The target is Protein ApaG from Portibacter, possibly just one domain of it.

Target sequence: MSRFLIPDIVVKPKARYEQMHSFPHLSKFVHSYHIKIENQSEMVVQLISRHWFIVNGFGEVREVEGVGVIGKQPVIGPGEFYEYDSWSPINTEIGKMYGSFTMLNVGENQIFEVEVPEFKLNADHIAN

Starting nanobody, numbered sequentially along the chain rather than by an antibody scheme: QVQLQESGGGLVQPGGSLRLSCAASGRTFGNDLVSWFRQAPGKEREFVAVAVWYQGRVFYADSVQGRFTVSRDDAKNTVYLQMNSLKPEDTAVYYCAINHPLGPRKVKNYWGQGTQVTVSA

Structure prediction before any mutation:
Amino acid sequence: MSRFLIPDIVVKPKARYEQMHSFPHLSKFVHSYHIKIENQSEMVVQLISRHWFIVNGFGEVREVEGVGVIGKQPVIGPGEFYEYDSWSPINTEIGKMYGSFTMLNVGENQIFEVEVPEFKLNADHIAN
Amino acid sequence: QVQLQESGGGLVQPGGSLRLSCAASGRTFGNDLVSWFRQAPGKEREFVAVAVWYQGRVFYADSVQGRFTVSRDDAKNTVYLQMNSLKPEDTAVYYCAINHPLGPRKVKNYWGQGTQVTVSA
């Protein structure tokens, strides 16, 4: 039985291939992704940082870590959510992305991590 | 060096009001989260409120919702906690705090020394 409860945070990623910004002849496949972060706890939380692993079709991993998301560290109240869009270029037709957010439980003054479920970065002709 | 100084505490009757101040030096609040916490004797420190000015929001603990209000004066680098309809259960040392990220996985907290609020029956 835990004496400290980690806030229940659910992350829902969704990617979309951006044909108009991709150049397959130059091995450039651009995806936008939408992230929805739901605070299903009774606690006030703040997003501190993101940590991404971006895997191409060759299994090569690019790691991205930084403070905030899109230049922001949103505070999400109990039962509320935060959504944002961003983008990721990869050099293959097939790929995937996964990672985590570091968050602060404001009321308990404690940081914790939330996993982001893996999602695919596949060009349109591959997605089907 | 960041320093926070609370003031405005004192003795008040139930139903009364007080306004606490938290003045910062060594750092402007800017986009920092400014929080209020309280600690009654023999109890763990508990969350009271957090002001998120870049979102135009203040979040309150259920126990103080509707009775306490947070505001700020950027020119004075000061945050206020207006406490109305005070109850004996509100008796505590009140602290202001800010969170300052040092990096992706590190957060530095700065705390004031506290100000005593006593609500006597």

All structures and binding changes described here are computed, not measured.

## Round 1: S35Y+N109K

The binder's Ser35, in CDR1, only grazes target Val106, while its Asn109, in CDR3, hydrogen-bonds to the target's own Asn109. The predicted interface is far worse than that of the parent, the best design so far, which here is the starting nanobody.

No reliable bound arrangement emerges. Tyrosine may crowd the interface, or lysine may disrupt the asparagine pairing.

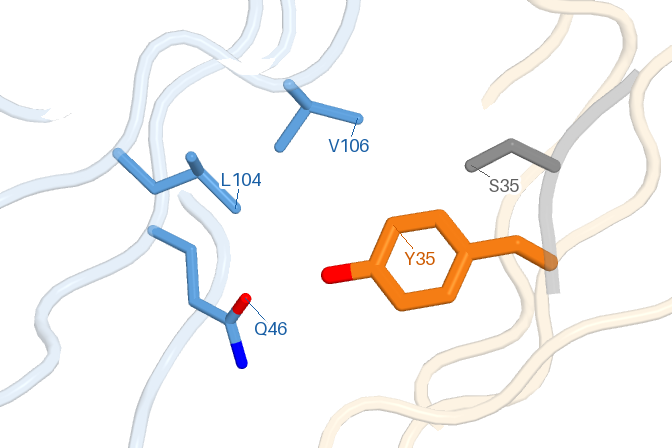
S35Y near target Gln46, Leu104 and Val106, with the old side chain gray, the new one orange and target residues blue. Each close-up shows one of several predicted models, with close polar atoms joined by dashes; the text follows the consensus of the predictions, so the two can differ.

## Round 2: Y54F

Tyr54, in the binder's CDR2, rests against target Gln73 and hydrogen-bonds to its backbone. If you make Y54F, predicted binding goes up.

Phenylalanine loses the hydrogen bond and only brushes target Gln46, Gln73 and Val75, so the contacts do not explain the gain. This design becomes the parent.

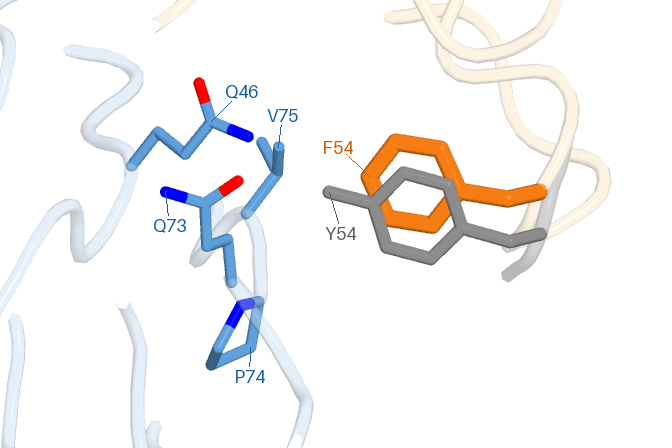
Y54F beside target Gln46, Gln73, Pro74 and Val75.

## Round 3: L33K+V50F

Binder Leu33 (CDR1) lies against target Gln46 and Val75, and binder Val50 (CDR2) against target Val106. Relative to the parent, the pair makes the modelled interaction far weaker.

The variant has no convincing placement. Burying a charge beside valine could be costly, as could forcing a ring into a small space. The parent stays.

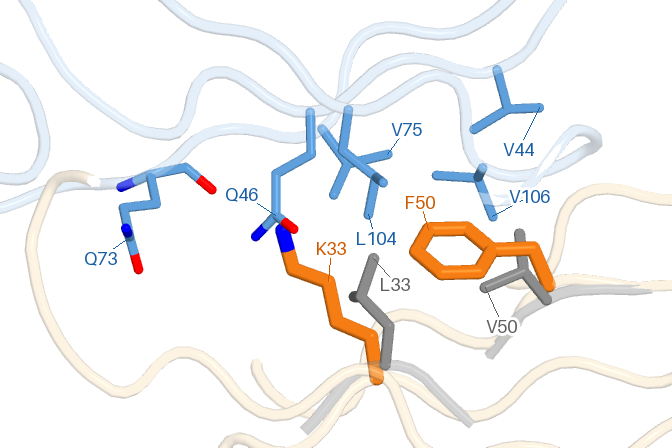
L33K+V50F laid onto the parent's pose, near target Gln46, Val75 and Val106.

## Round 4: R57N+P104H

Binder Arg57 (CDR2) forms a salt bridge with target Glu80. Binder Pro104 (CDR3) sits against target Glu65 and Val67, and its backbone hydrogen-bonds to target Ser49. The interface is expected to be far worse than the parent's.

How it binds is unresolved. Asparagine cannot supply the salt bridge, and histidine may fit poorly beside the valine. Neither is kept.

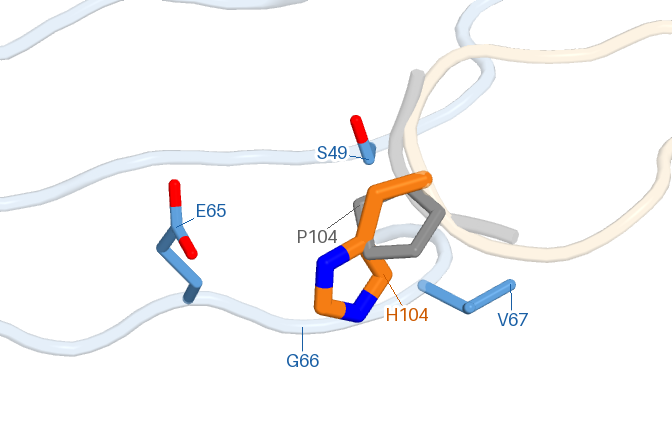
P104H beside target Ser49, Glu65, Gly66 and Val67.

## Round 5: V52I+R57L

Binder Val52 (CDR2) touches target Val75, and Arg57 pairs with target Glu80. Make these changes and computed binding falls sharply.

No dependable complex results, and the parent stands. Both pairs that remove Arg57 fare badly, suggesting that its charge matters, although isoleucine could also crowd the target's valine.

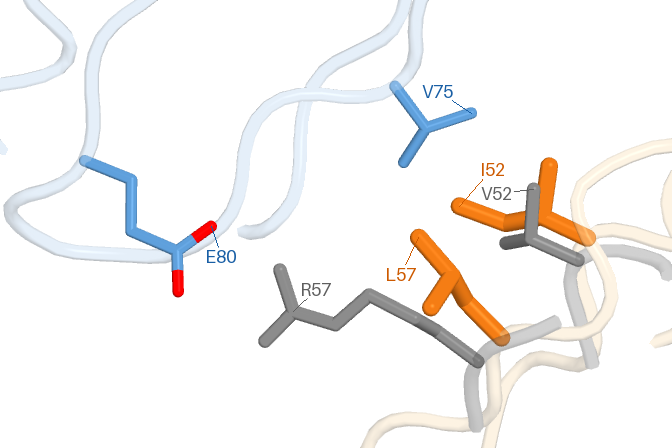
V52I+R57L laid onto the parent's pose, near target Val75 and Glu80.

## Round 6: F54V+R105F

Binder Phe54 has only glancing contacts, whereas Arg105 (CDR3) hydrogen-bonds to target His51 and forms a salt bridge with target Glu65. Against the parent, the predicted interaction is much weaker.

The binding geometry is uncertain. Replacing a positive charge with a nonpolar ring at an acidic patch is a plausible cause, but the smaller residue at 54 may contribute. Both are discarded.

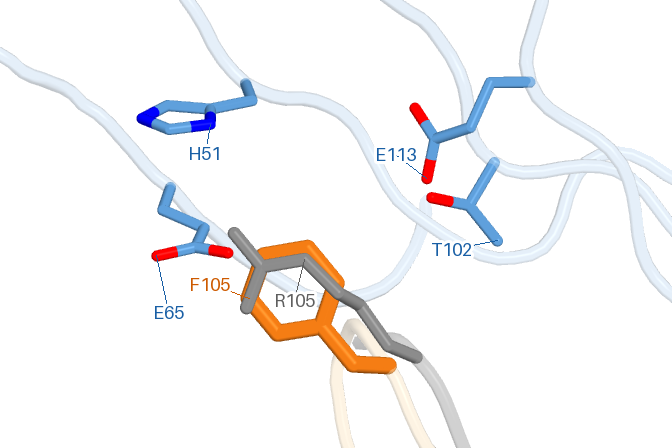
R105F among target His51, Glu65, Thr102 and Glu113.

## Round 7: R105K

Binder Arg105, the partner of target His51 and Glu65, now changes alone. The modelled interface is about as good as the parent's.

Lysine finds other partners, hydrogen-bonding to target Thr102 and forming a salt bridge with target Glu113. Positive charge seems to matter more than the exact pairing. The parent keeps arginine.

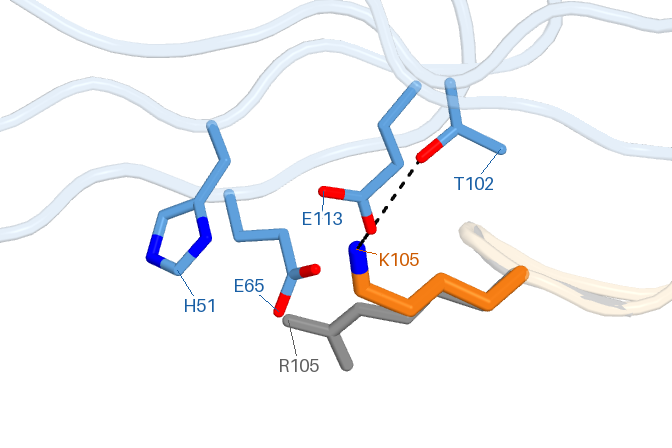
R105K among target His51, Glu65, Thr102 and Glu113.

## Round 8: Q55I+G103W

Binder Gln55 (CDR2) leans on target Val75 and hydrogen-bonds to its backbone, while binder Gly103 (CDR3) skims target Ile48 and Val67. With these changes, expected binding drops steeply.

No trustworthy pose appears. Isoleucine has no side-chain hydrogen-bonding group, and tryptophan may overfill the space or distort the loop. The parent is unchanged.

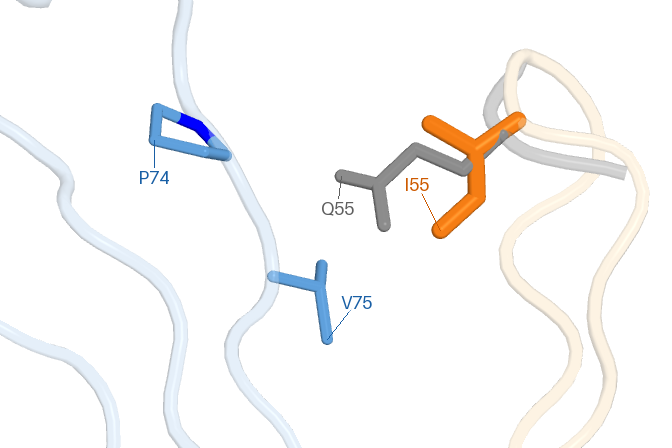
Q55I laid onto the parent's pose, beside target Pro74 and Val75.

## Round 9: L33N+F59Y

Binder Leu33 meets target Gln46 and Val75, and binder Phe59 (CDR2) covers target Val44, Val75 and Gly77. Compared with the parent, the computed interaction is far weaker.

The variant lacks a well-defined binding mode and is dropped. Both changes bring polar groups to a largely nonpolar surface, where they may shed water without finding partners.

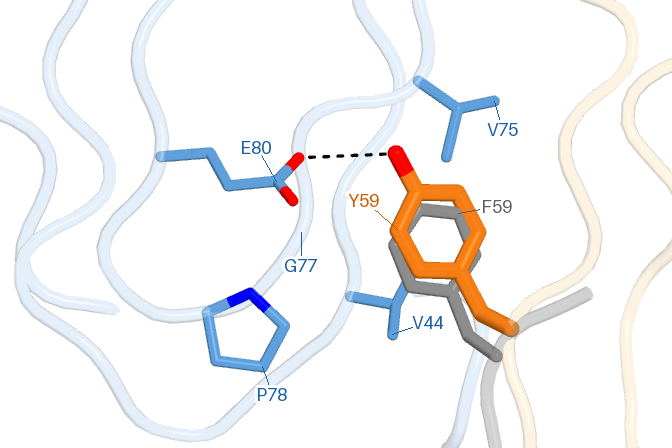
F59Y near target Val44, Val75, Gly77, Pro78 and Glu80.

## Round 10: L33P+G103S

Binder Leu33 contacts target Gln46 and Val75, and Gly103 lies just within reach of target Ile48 and Val67. The predicted interface is much poorer than the parent's.

Both new residues touch those neighbors only lightly. Binder Pro104 gains contact with target Gly66, but binder Phe37, Asn99 and Val107 lose their links to target Gly107, Asn109 and Ile111, respectively. Adding proline or removing glycine restricts the backbone, which may shift the whole fit. Neither carries forward.

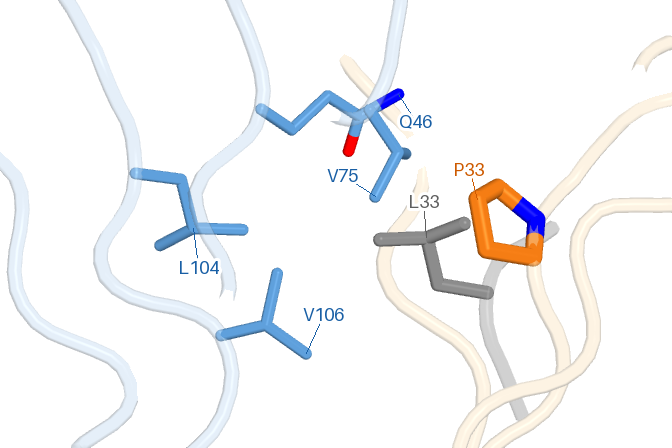
L33P near target Gln46, Val75, Leu104 and Val106.

## Round 11: P104L+N109T

Binder Pro104 contacts target Ser49, Glu65 and Val67, and binder Asn109 hydrogen-bonds to target Asn109. If you make both changes, predicted binding rises.

Leucine keeps the backbone hydrogen bond to Ser49 and spreads across target Ser49, Glu65, Gly66 and Val67. Threonine both hydrogen-bonds to and nestles against target Asn109, though binder Asn99 loses its bond there. Binder Val107 also reaches target Leu104. Fuller packing probably helps, but neither change can be credited alone. This is the new parent.

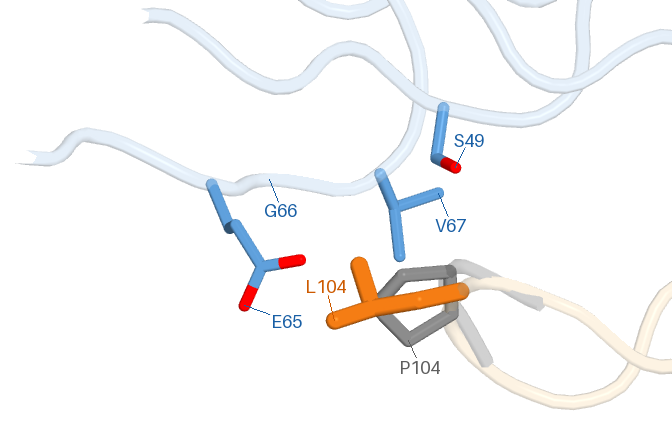
P104L beside target Ser49, Glu65, Gly66 and Val67.

## Round 12: F59S+L104N

Binder Phe59 rests on target Val44 and Gly77, and binder Leu104 on Ser49 and the Glu65 to Val67 strand. Relative to the parent, the modelled interaction becomes far weaker.

No credible placement is found. Two hydrophobic side chains turn polar, probably sacrificing packing at one or both sites. The parent remains.

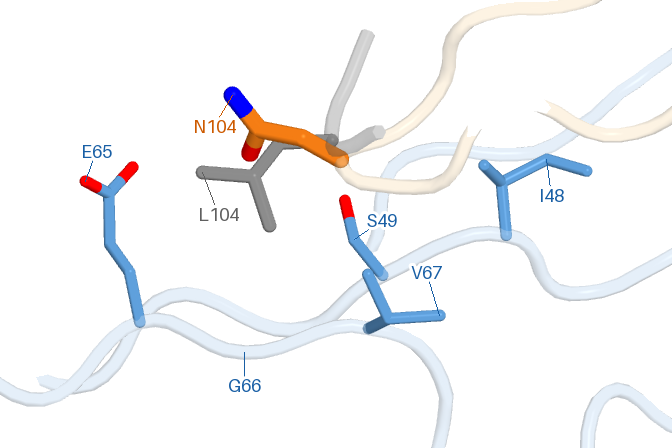
L104N laid onto the parent's pose, near target Ile48, Ser49, Glu65, Gly66 and Val67.

## Round 13: V34W+Q55E

Binder Val34 (CDR1) has no lasting target contact, while Gln55 touches target Val75 and hydrogen-bonds to its backbone. The interface is predicted to be better than the parent's.

Tryptophan makes no steady contact either, and glutamate keeps only the hydrogen bond. Binder Asn99 replaces Thr109 in bonding to target Asn109, while binder Leu33 and Pro101 slip off target Val75 and Ile48, respectively. These contacts offer no clear explanation. Both changes enter the parent.

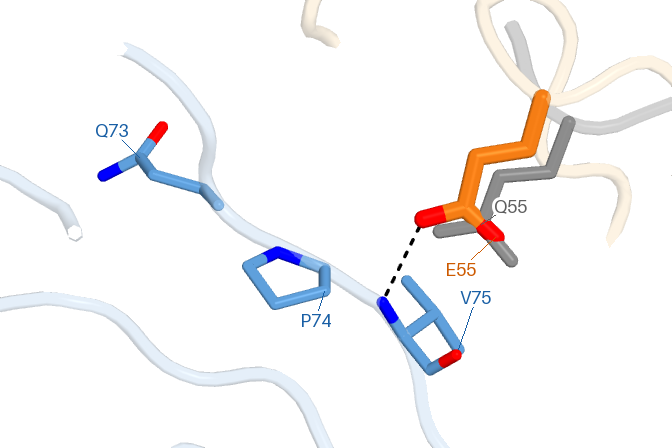
Q55E beside target Gln73, Pro74 and Val75.

## Round 14: R105K

In this parent, binder Arg105 forms salt bridges with target Glu65 and Glu113. Swap in lysine and computed binding stays about level.

Lysine again pairs with target Thr102 and Glu113, reinforcing the idea that either positive side chain suits this patch. Arginine stays.

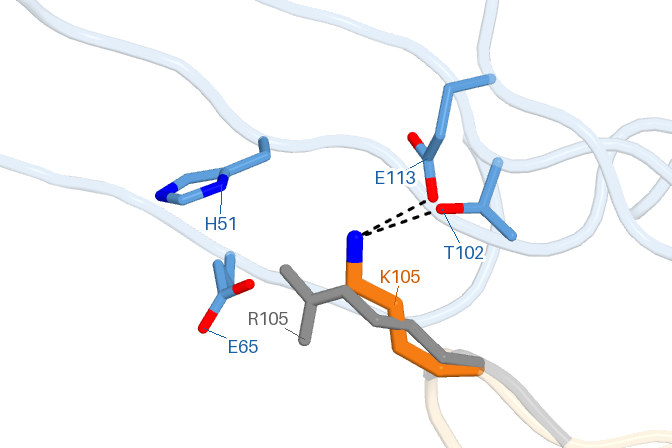
R105K among target His51, Glu65, Thr102 and Glu113.

## Round 15: P101A

Binder Pro101 (CDR3) lies against target Gln73. Compared with the parent, P101A leaves the predicted interaction neither clearly stronger nor weaker.

Alanine only grazes target Ile48 and Gln73, so the proline's contact and rigidity appear to contribute little. The change is not adopted.

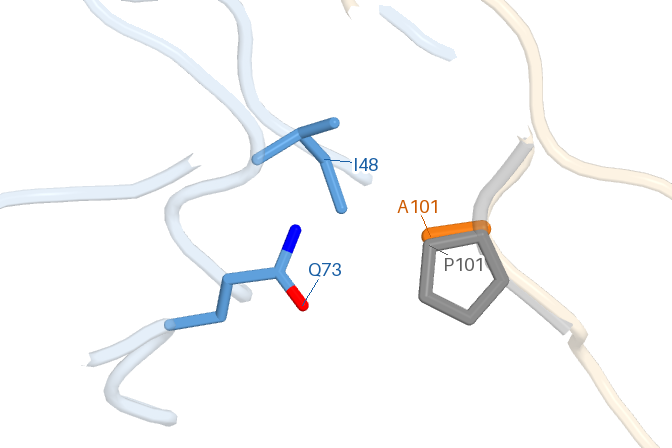
P101A near target Ile48 and Gln73.

## Round 16: E55Q

Binder Glu55 hydrogen-bonds to the backbone of target Val75. With glutamine restored, the expected interface roughly matches the parent's.

Glutamine keeps that bond, and both it and binder Leu33 regain packing against Val75. Binder Thr109 recovers its hydrogen bond to target Asn109. Because undoing Q55E costs little, the gain in round 13 probably comes from V34W, perhaps through an effect on the nanobody's own shape. The parent retains Glu55.

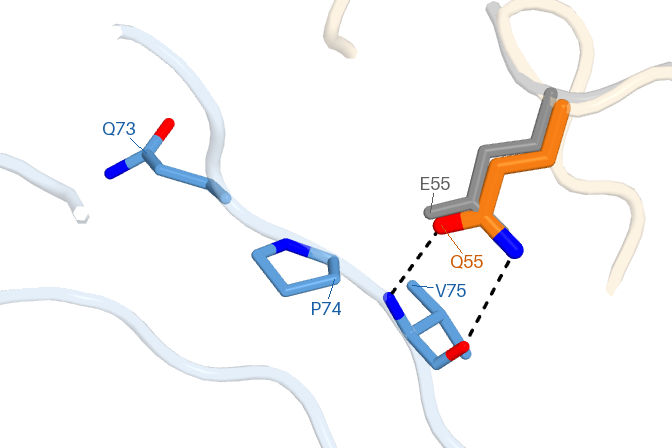
E55Q beside target Gln73, Pro74 and Val75.

## Round 17: F59L

Binder Phe59 spans target Val44, Val75 and Gly77. If you make F59L, modelled binding hardly moves.

Leucine holds only Val44, but binder Leu33 now meets Val75, Phe47 meets Val44, and Arg57 hydrogen-bonds to the Val75 backbone. These neighbors may compensate, so a hydrophobic side chain seems sufficient without a ring. The parent keeps Phe59.

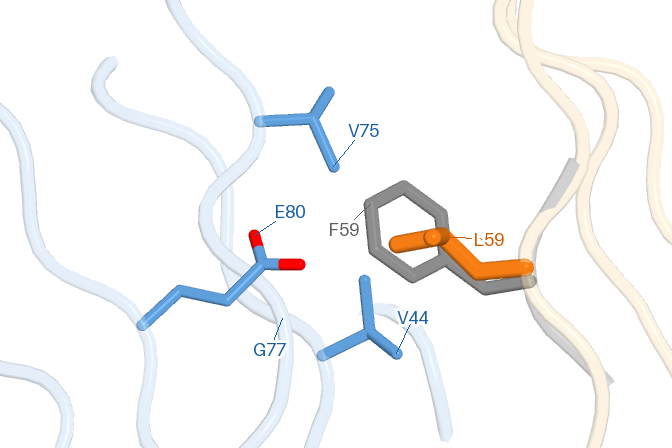
F59L near target Val44, Val75, Gly77 and Glu80.

## Round 18: N31L

Binder Asn31 (CDR1) just brushes target Gln73. Relative to the parent, N31L makes the predicted interaction weaker.

Leucine makes only faint contact with target Gln46 and Gln73. Binder Thr109 gains packing and a hydrogen bond with target Asn109, while binder Val107 loses target Leu104. The cause is unclear, though a greasy side chain may be poorly suited to these polar neighbors. Asn31 stays.

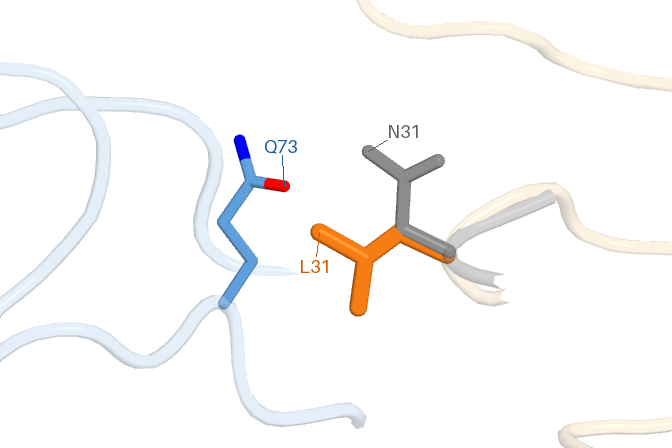
N31L near target Gln73.

## What the predictions favor

The best design comes from round 13 and carries V34W+Y54F+Q55E+P104L+N109T. It is predicted to bind far better than the start, with a confidently modelled interface.

Its sequence: QVQLQESGGGLVQPGGSLRLSCAASGRTFGNDLWSWFRQAPGKEREFVAVAVWFEGRVFYADSVQGRFTVSRDDAKNTVYLQMNSLKPEDTAVYYCAINHPLGLRKVKTYWGQGTQVTVSA

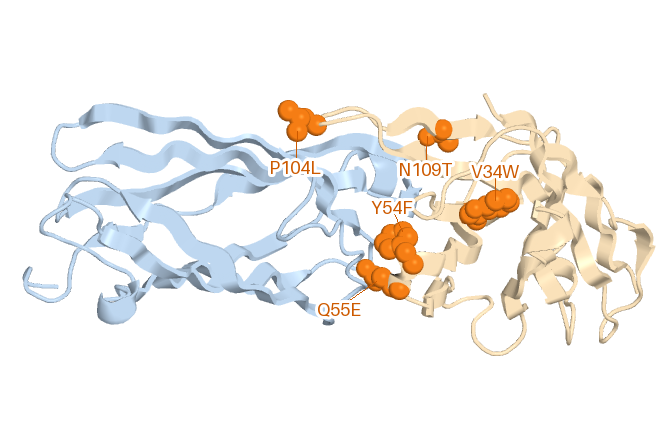
The final complex, with the target pale blue, the binder pale orange and side chains that differ from the start as orange spheres.

The predictions favor broad hydrophobic coverage. Binder Leu33, Val52 and Phe59 (or leucine) cover the target surface around Val44, Gln46 and Val75. Binder Val50 and the framework residues Phe37 and Phe47 meet the helix at target Val106 and Gly107. In CDR3, Leu104 lies along target Glu65 to Val67, and Val107 contacts target Ile48, Leu104 and Ile111.

Polar contacts complete the interface: binder Arg57 facing target Glu80, arginine or lysine at 105 facing the acidic patch of target Glu65 and Glu113, glutamine or glutamate at 55 bonding to the target's Val75 backbone, and binder Asn99 bonding to target Asn109. Phe54 and probably Trp34 are favored despite little or no direct contact, and Thr109 is favored together with Leu104.

The predictions argue against leucine at binder position 31. They also warn against removing the positive charge at 57 or 105, placing polar side chains at 33, 59 or 104, and enlarging Ser35, Val50 or Gly103. Those warnings rest on paired changes, so the blame for any single one remains uncertain.